User: The target is a bacterial rhodanese-like domain-containing protein.

Target sequence: MQTLTAEQLRRVIEGPQRVPVINVLDQDSYEQKHIPESVSVPLSEPNFVDQVDEQVSNCTDPVVVYCASSSCDASERAAEKLERAGFTGVRDFEAGVEGWAEAGYRLEGEGESRPN

Starting antibody Fv, numbered sequentially along each chain: VH: DVQLQESGPSLVKPSQTLSLTCSVTGDSVNSSRRSWIRKFPGNRLEYMGYVSRFGAEYYNPSLKSRISITRDTSKNQYYLDLNSVTTEDTATYYCANNPRGYWGQGTLVTVSA VL: DIVLTQSPATLSVTPGNSVSLSCRASQSVSINLHWYQQKSHESPRLLIKFASSLMSGIPSRFSGSGSGTDFTLSINSVETEDFGMYFCQQSHLGKYTFGGGTKLEIK

Structure prediction before any mutation:
């Protein structure tokens, strides 16, 4: 399983090709705060793999998963589930929502003020 | 280059089963989600259902008792069966791989006595 | 069951002017909202996926915005090839519905 840093994820998001960035927490957590341009696909959904598959054209396409923090293992479990299903471009942003904020990057959601 | 092509009857009688085939080229039928969508007269679109590359099925609840979507990897095709049709099932039927953006040309099916 | 309401039903515009098309969801779909164009006798064409991601080959005069329940498709400086039907479609939690469409026509 491959991982990436917050700076690497920022470059992915700002890049010319959209790479799916998947928040694997429950929908309520996503709605409160999430990385901009990311989508909610809870790991708890029975059709999790199918929902992620919708985000890509091929199972070889790059996909990033993340959860709340480096102490949250949900994104690692999500990446393993996707790899077992045949996804070969999965990367885990282990630092999660907290690591994104600690790097100084903006979050979105109902619990977030506009940047200022 | 991925292409999808619908085939099947253009006229079906009420109470019969509508059966359509989607032929896939440039991709394996098992490599992605395979959907059916229809467009009624008056420009209303309805998502009918899909079969995932993992075999999971989704059917629109309004059709659930009447619809089946299946696939055949040896022919690289997938199918729509819609039972007990009425004149209200008259529509243009599309096979699709949305939201990836691949659609067939569509086939008009008229349900008439 | 998530209902998508598109407004207006018909939008008349002179080429060169800009327009915005609205899609409102009956409950939050996050950013799982996609925009299609369909011209007469053609298959739908995906313009924008996930609220704001422009598909390859789509002119930059198209843009999308929104999240949750309120979404907008914007066309800056409408061209004659842009007239036709526009549909929003949601895919939240693997459940799929379409809006009723907006017809963009020449004024």
């Amino acid at each position: 399983m491959q991982t990436l840093t917050a700076e690497q994820l920022r470059r992915v998001i700002e890049g010319p090709q959209r790479v799916p960035v998947i928040n694997v927490l429950d929908q309520d957590s996503y709605e409160q705060k999430h990385i901009p341009e990311s989508v909610s696909v809870p790991l708890s959904e029975p059709n999790f793999v199918d929902q992620v598959d919708e985000q890509v054209s091929n199972c070889t396409d790059p996909v990033v998963v993340y959860c709340a923090s480096s102490s949250c293992d949900a994104s690692e479990r999500a990446a393993e589930k996707l790899e077992r299903a045949g996804f070969t471009g999965v990367r885990d942003f282990e630092a999660g929502v907290e690591g994104w904020a600690e790097a100084g990057y903006r979050l979105e959601g109902e619990g977030e003020s506009r940047p200022n | 280059d991925v292409q999808l092509q619908e085939s099947g009857p253009s006229l079906v009688k009420p109470s019969q089963t509508l059966s359509l085939t989607c032929s896939v080229t440039g991709d394996s039928v098992n490599s992605s989600r395979r959907s059916w969508i229809r467009k009624f007269p008056g420009n209303r679109l309805e998502y009918m259902g899909y079969v995932s590359r993992f075999g999971a099925e989704y059917y629109n609840p309004s059709l659930k008792s009447r619809i089946s979507i299946t696939r055949d990897t040896s022919k690289n095709q997938y199918y729509l069966d819609l039972n007990s049709v009425t004149t209200e099932d008259t529509a243009t039927y599309y096979c699709a791989n949305n939201p990836r953006g691949y659609w067939g040309q569509g086939t008009l099916v008229t349900v008439s006595a | 069951d998530i209902v998508l309401t598109q407004s207006p039903a018909t939008l008349s515009v002179t080429p060169g002017n800009s327009v915005s098309l609205s899609c409102r969801a009956s409950q939050s779909v996050s950013i799982n909202l996609h925009w299609y164009q369909q011209k007469s006798h053609e298959s739908p064409r995906l313009l924008i996926k996930f609220a704001s991601s422009l598909m390859s080959g789509i002119p930059s005069r198209f843009s999308g915005s929104g999240s949750g329940t309120d979404f907008t498709l914007s066309i800056n400086s409408v061209e004659t090839e842009d007239f036709g039907m526009y549909f929003c479609q949601q895919s939240h939690l693997g459940k799929y519905t379409f809006g009723g469409g907006t017809k963009l026509e020449i004024k």

Reply: All structures and effects on binding described here come from computer prediction, with none measured in a laboratory.

User: What happens with light phenylalanine 50 to glutamine?

Reply: In CDR-L2, this ring rests against the target's Arg18 and Gln55. The edit is predicted to impair binding, and no reliable pose emerges. Glutamine probably cannot replace the broad, flat surface those long side chains lie against.

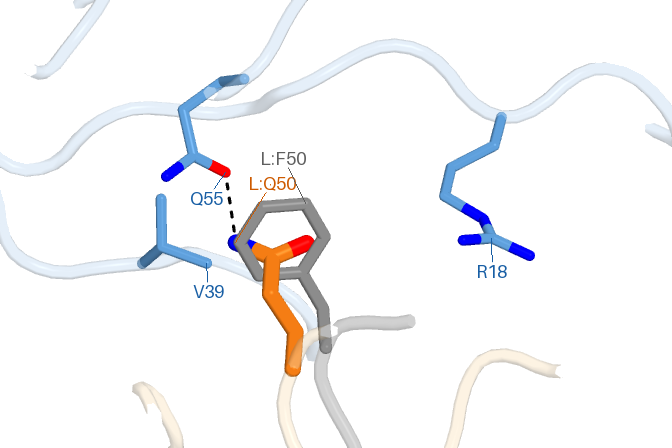
Light phenylalanine 50 to glutamine near target Arg18, Val39 and Gln55, with the old side chain gray, the new one orange and the target's residues blue. Dashes in these pictures mark polar contacts in a single prediction; the text goes by what most predictions agree on, which may be fewer bonds.

User: And light isoleucine 31 to leucine?

Reply: This CDR-L1 residue touches target Val39. Leucine is predicted to improve binding, so this candidate becomes the incumbent. It reaches target Glu37 as well as Val39, perhaps because it branches farther from the backbone. Nearby, light Ser28 gains a hydrogen bond to target Glu31, while light Ser30 trades its bond to target Tyr30 for close contact.

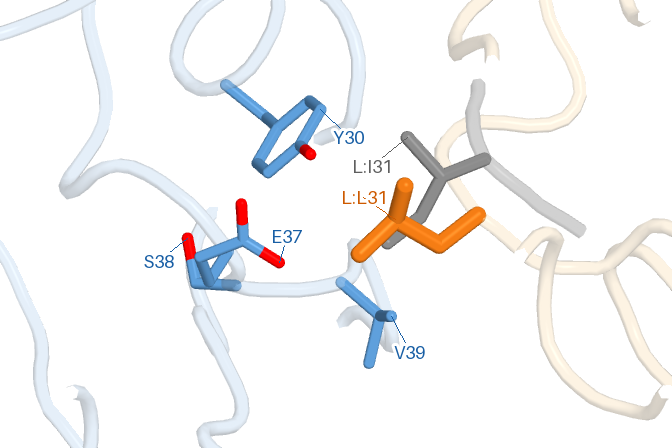
Light isoleucine 31 to leucine beside target Tyr30, Glu37, Ser38 and Val39.

User: Does light serine 53 to alanine matter?

Reply: The serine, in CDR-L2, only grazes target Arg18. Predicted binding is essentially unchanged, and the incumbent stays. Alanine makes the same faint contact, suggesting the hydroxyl contributes little.

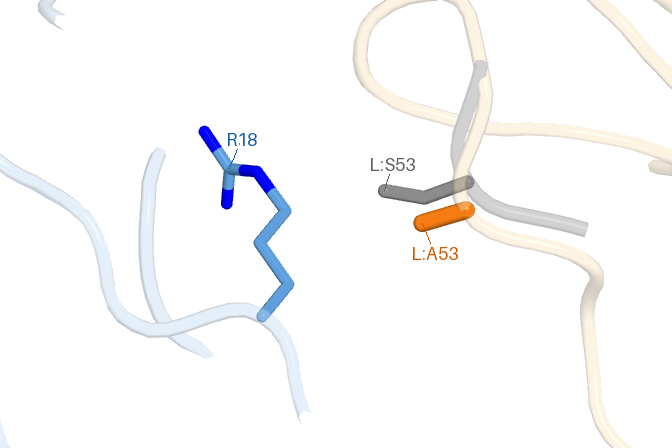
Light serine 53 to alanine near target Arg18.

User: What about heavy arginine 100 to tyrosine with light phenylalanine 50 to serine?

Reply: Heavy Arg100, in CDR-H3, lies against target Ser57 and hydrogen-bonds to its backbone, while light Phe50 covers target Arg18 and Gln55. Together the edits are predicted to impair binding. The tyrosine merely brushes target Glu54, and the serine hardly reaches the ring's former partners. New hydrogen bonds from light Lys49 and Ser53 apparently fail to compensate, though either edit could be responsible.

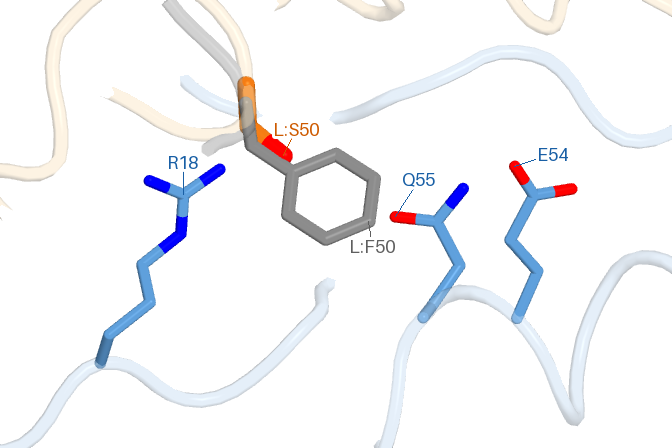
Light phenylalanine 50 to serine with target Arg18, Glu54 and Gln55.

User: Take heavy arginine 53 to phenylalanine plus light serine 30 to phenylalanine.

Reply: Heavy Arg53, in CDR-H2, forms a salt bridge with target Asp53 and touches Cys59. Light Ser30 sits against target Tyr30. The pair is predicted to impair binding severely, leaving no trustworthy pose. Losing the salt bridge or crowding the serine's site could each explain it.

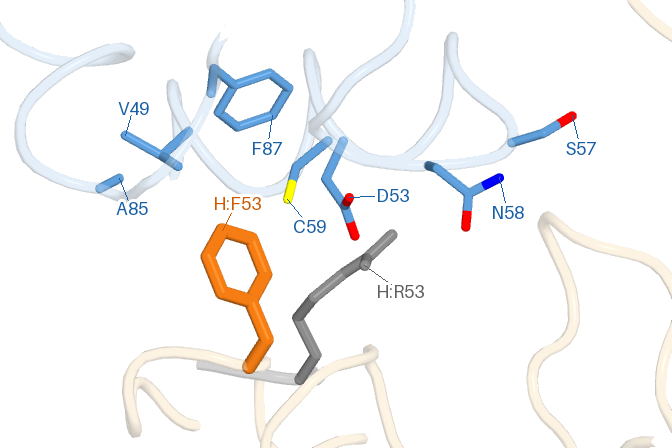
Heavy arginine 53 to phenylalanine amid target Val49, Asp53, Cys59 and their neighbors.

User: How does heavy phenylalanine 54 to tyrosine fare?

Reply: This CDR-H2 ring nestles against target Val49, Asp53 and Ala85. Adding the hydroxyl is predicted to impair binding sharply, and the complex has no dependable arrangement. This largely nonpolar patch may lack room or a partner for a polar tip.

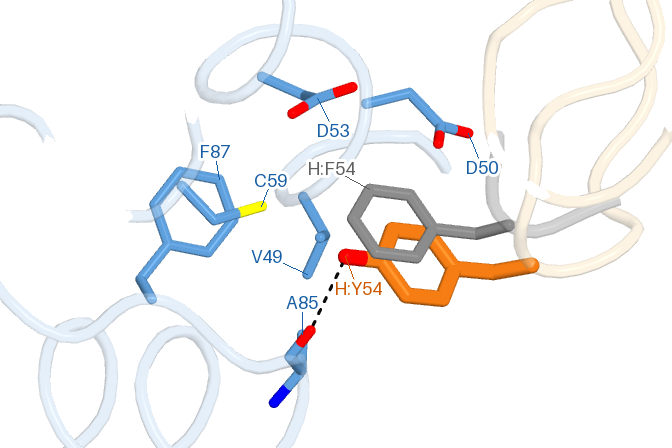
Heavy phenylalanine 54 to tyrosine near target Val49, Asp53, Ala85 and Phe87.

User: Suppose we combine light asparagine 32 to aspartate and light phenylalanine 50 to tryptophan.

Reply: Light Asn32, in CDR-L1, hydrogen-bonds to target Gln55, which light Phe50 also touches along with Arg18. This candidate is predicted to impair binding greatly, with no credible pose. Aspartate brings negative charge near target Glu54, and tryptophan may be too bulky, but their effects cannot be separated.

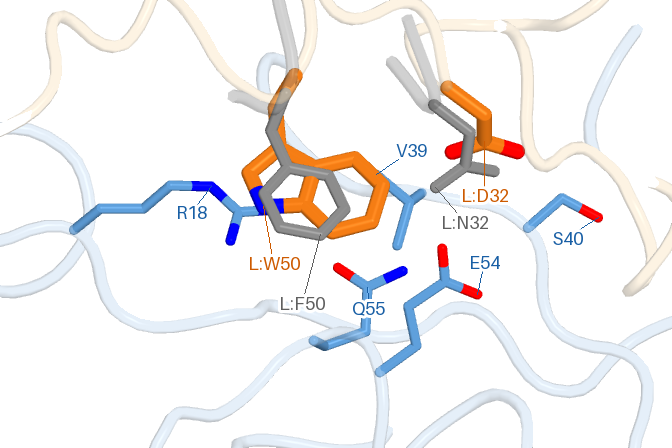
Light asparagine 32 to aspartate and phenylalanine 50 to tryptophan around target Arg18, Glu54 and Gln55.

User: What does heavy arginine 53 to isoleucine do?

Reply: The arginine pairs with target Asp53 and contacts Cys59. On its own, this edit is predicted to impair binding severely. No pose is well supported, plausibly because a short hydrocarbon offers the aspartate no charge partner.

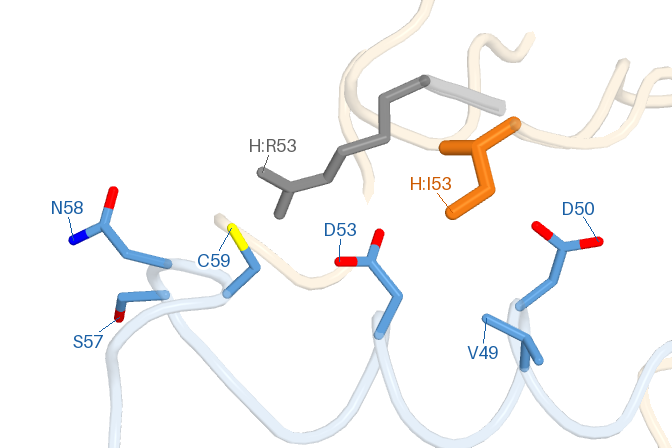
Heavy arginine 53 to isoleucine near target Asp53, Ser57 and Cys59.

User: And heavy arginine 100 to lysine with light leucine 93 to glycine?

Reply: Heavy Arg100 holds target Ser57. Light Leu93, in CDR-L3, leans on target Glu45 and makes a backbone hydrogen bond to Asn47. The combination is predicted to improve binding and becomes the incumbent. Lysine keeps both interactions with target Ser57, and glycine keeps the backbone bond while giving up Glu45. These contacts do not explain the gain, and neither edit can be credited alone.

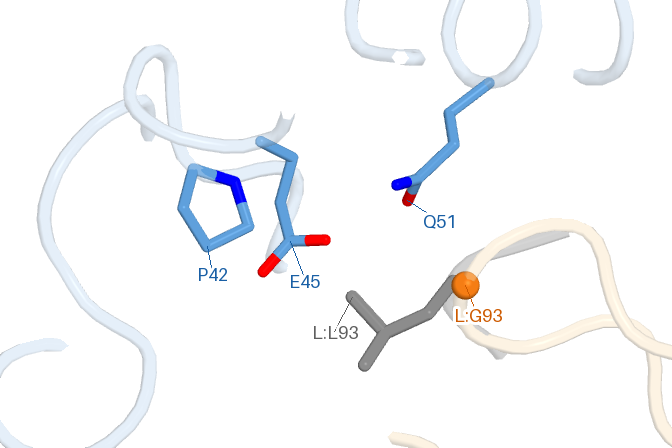
Light leucine 93 to glycine near target Pro42, Glu45 and Gln51.

User: How about heavy lysine 100 to leucine and light serine 30 to threonine?

Reply: The lysine bonds to target Ser57, while the serine touches target Tyr30 and now bonds to the backbone of Ser40. These edits are predicted to impair binding heavily. Leucine scarcely reaches target Ser57, and threonine keeps Tyr30 but loses Ser40. Light Ser91 also releases target Glu54. The missing bonds to the target's backbone are a likely cause.

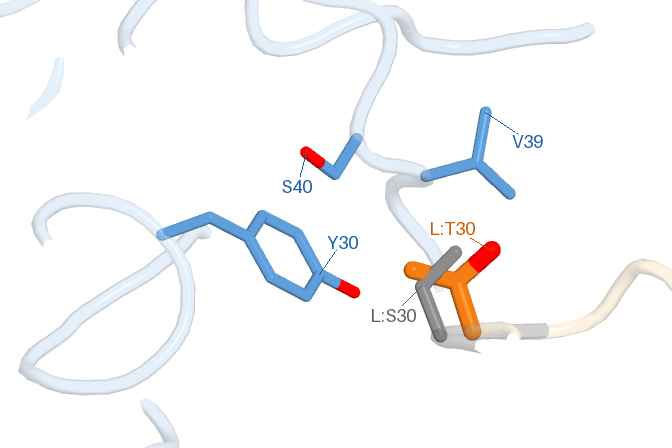
Light serine 30 to threonine beside target Tyr30, Val39 and Ser40.

User: What comes of heavy proline 99 to arginine?

Reply: This CDR-H3 proline has no consistent contact with the target. Binding is predicted to stay about level, so the edit is not kept. Arginine forms a salt bridge with target Glu54, but light Ser91 loses its bond to that residue. With other partners already around this glutamate, another may add little.

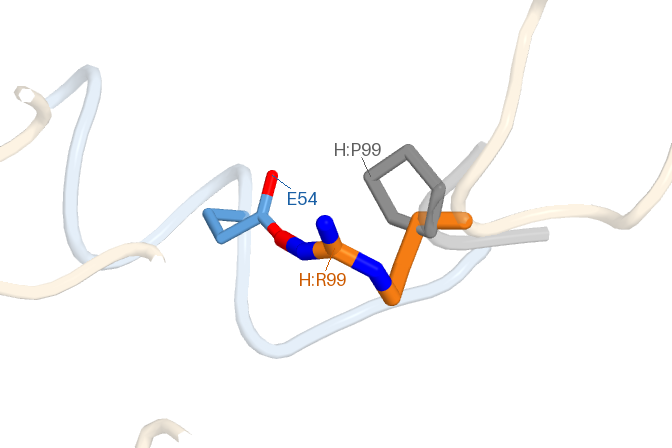
Heavy proline 99 to arginine with target Glu54.

User: Consider heavy lysine 100 to serine with light glycine 94 to tyrosine.

Reply: The lysine engages target Ser57, and the CDR-L3 glycine lightly brushes target Asn47, Gln51 and Glu54. The pair is predicted to impair binding drastically. Serine makes no lasting contact, tyrosine settles against target Pro46, and the antibody shifts. Heavy Tyr50 and Tyr58 find new partners, but light Leu31, Asn32 and Phe50 lose target Glu37, Gln55 and Arg18, respectively. The added bulk, the shortened side chain or both may drive the shift.

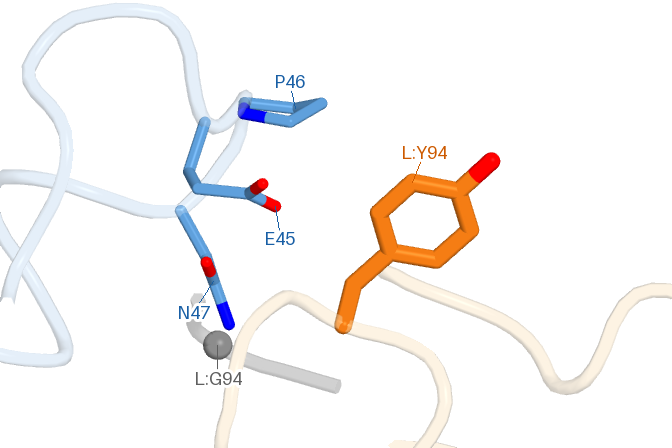
Light glycine 94 to tyrosine near target Glu45, Pro46 and Asn47, with the old binder overlaid on the new pose.

User: What about heavy arginine 33 to glutamine?

Reply: From CDR-H1, the arginine forms a salt bridge with target Glu54 and bonds to the backbone of Asp50. The prediction shows little change in binding, and the incumbent stands. Glutamine hydrogen-bonds to target Glu54, so a neutral donor seems sufficient here, even though light Ser91 again loses its bond.

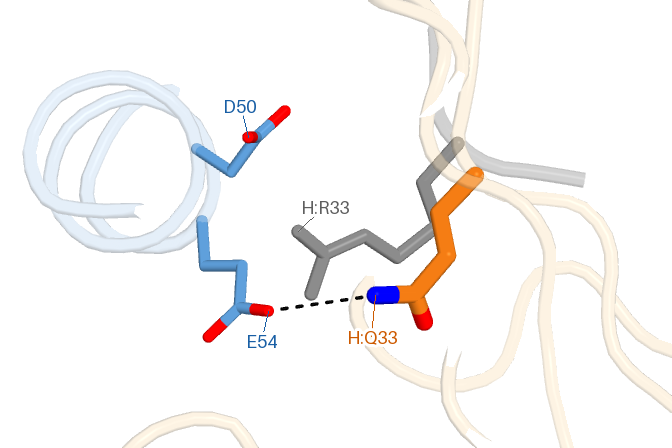
Heavy arginine 33 to glutamine near target Asp50 and Glu54.

User: And heavy arginine 53 to tyrosine?

Reply: The arginine still pairs with target Asp53 and touches Cys59. Tyrosine is predicted to impair binding severely and yields no convincing pose. Its hydroxyl apparently cannot stand in for a positive charge.

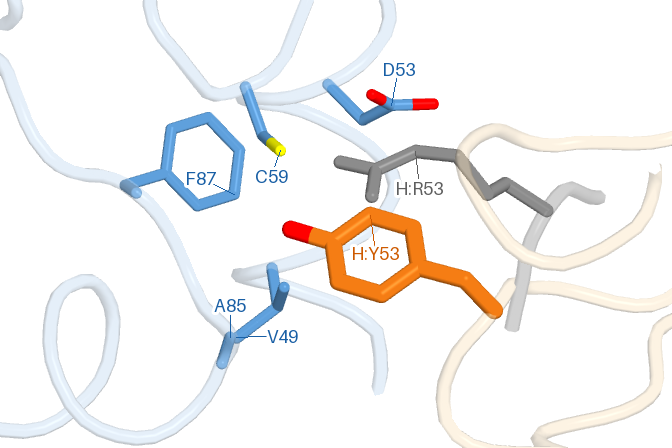
Heavy arginine 53 to tyrosine among target Val49, Asp53, Cys59, Ala85 and Phe87.

User: What follows from light serine 52 to lysine?

Reply: This CDR-L2 serine sits just within reach of target Glu37. The edit is predicted to improve binding, giving a new incumbent. Lysine lies along the glutamate and forms a salt bridge, probably helped by having both the length and the charge serine lacks.

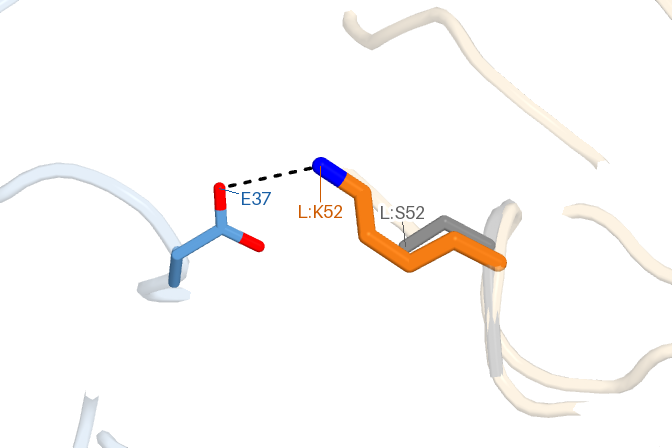
Light serine 52 to lysine beside target Glu37.

User: How does heavy arginine 53 to histidine compare?

Reply: In the incumbent, the arginine's contact is its salt bridge to target Asp53. Histidine is predicted to impair binding greatly. It does touch and hydrogen-bond to the aspartate, but it is shorter and mostly uncharged. As with the other replacements here, losing the salt bridge is the likely cost.

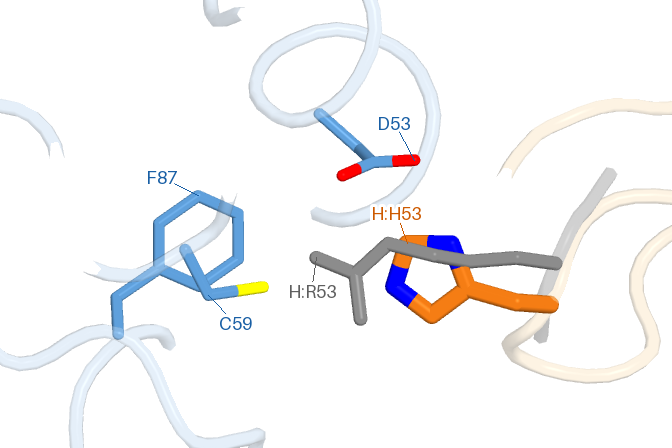
Heavy arginine 53 to histidine near target Asp53, Cys59 and Phe87.

User: Which design is best overall, and what does this target want?

Reply: The best carries light isoleucine 31 to leucine, light serine 52 to lysine, light leucine 93 to glycine and heavy arginine 100 to lysine. It is predicted to bind far better than the start, with a confidently modelled interface.

Final sequence: VH: DVQLQESGPSLVKPSQTLSLTCSVTGDSVNSSRRSWIRKFPGNRLEYMGYVSRFGAEYYNPSLKSRISITRDTSKNQYYLDLNSVTTEDTATYYCANNPKGYWGQGTLVTVSA VL: DIVLTQSPATLSVTPGNSVSLSCRASQSVSLNLHWYQQKSHESPRLLIKFAKSLMSGIPSRFSGSGSGTDFTLSINSVETEDFGMYFCQQSHGGKYTFGGGTKLEIK

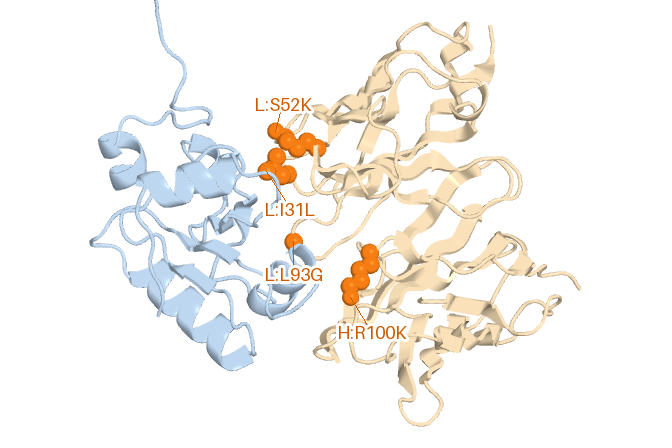
The whole final complex, with the target pale blue, the binder pale orange and side chains that differ from the start as orange spheres.

On the heavy chain, the predictions favor Arg53 against target Asp53 and Phe54 on the patch around target Val49. A long, positive side chain at heavy 100 seems to suit target Ser57, though it never changes alone. Target Glu54 takes hydrogen bonds from light Tyr96 and heavy 33, where either arginine or glutamine serves.

On the light chain, they favor Phe50 against target Arg18 and Gln55, Leu31 across target Glu37 and Val39, and Lys52 pairing with Glu37. Ser30, Asn32 and small residues at 93 and 94 are worth keeping, although that evidence comes from paired edits.

The predictions argue against replacing heavy Arg53 with an uncharged residue, adding a hydroxyl to heavy Phe54 or giving up the ring of light Phe50. They favor a new positive charge beside target Glu37, but show no gain from one beside the already well-attended Glu54.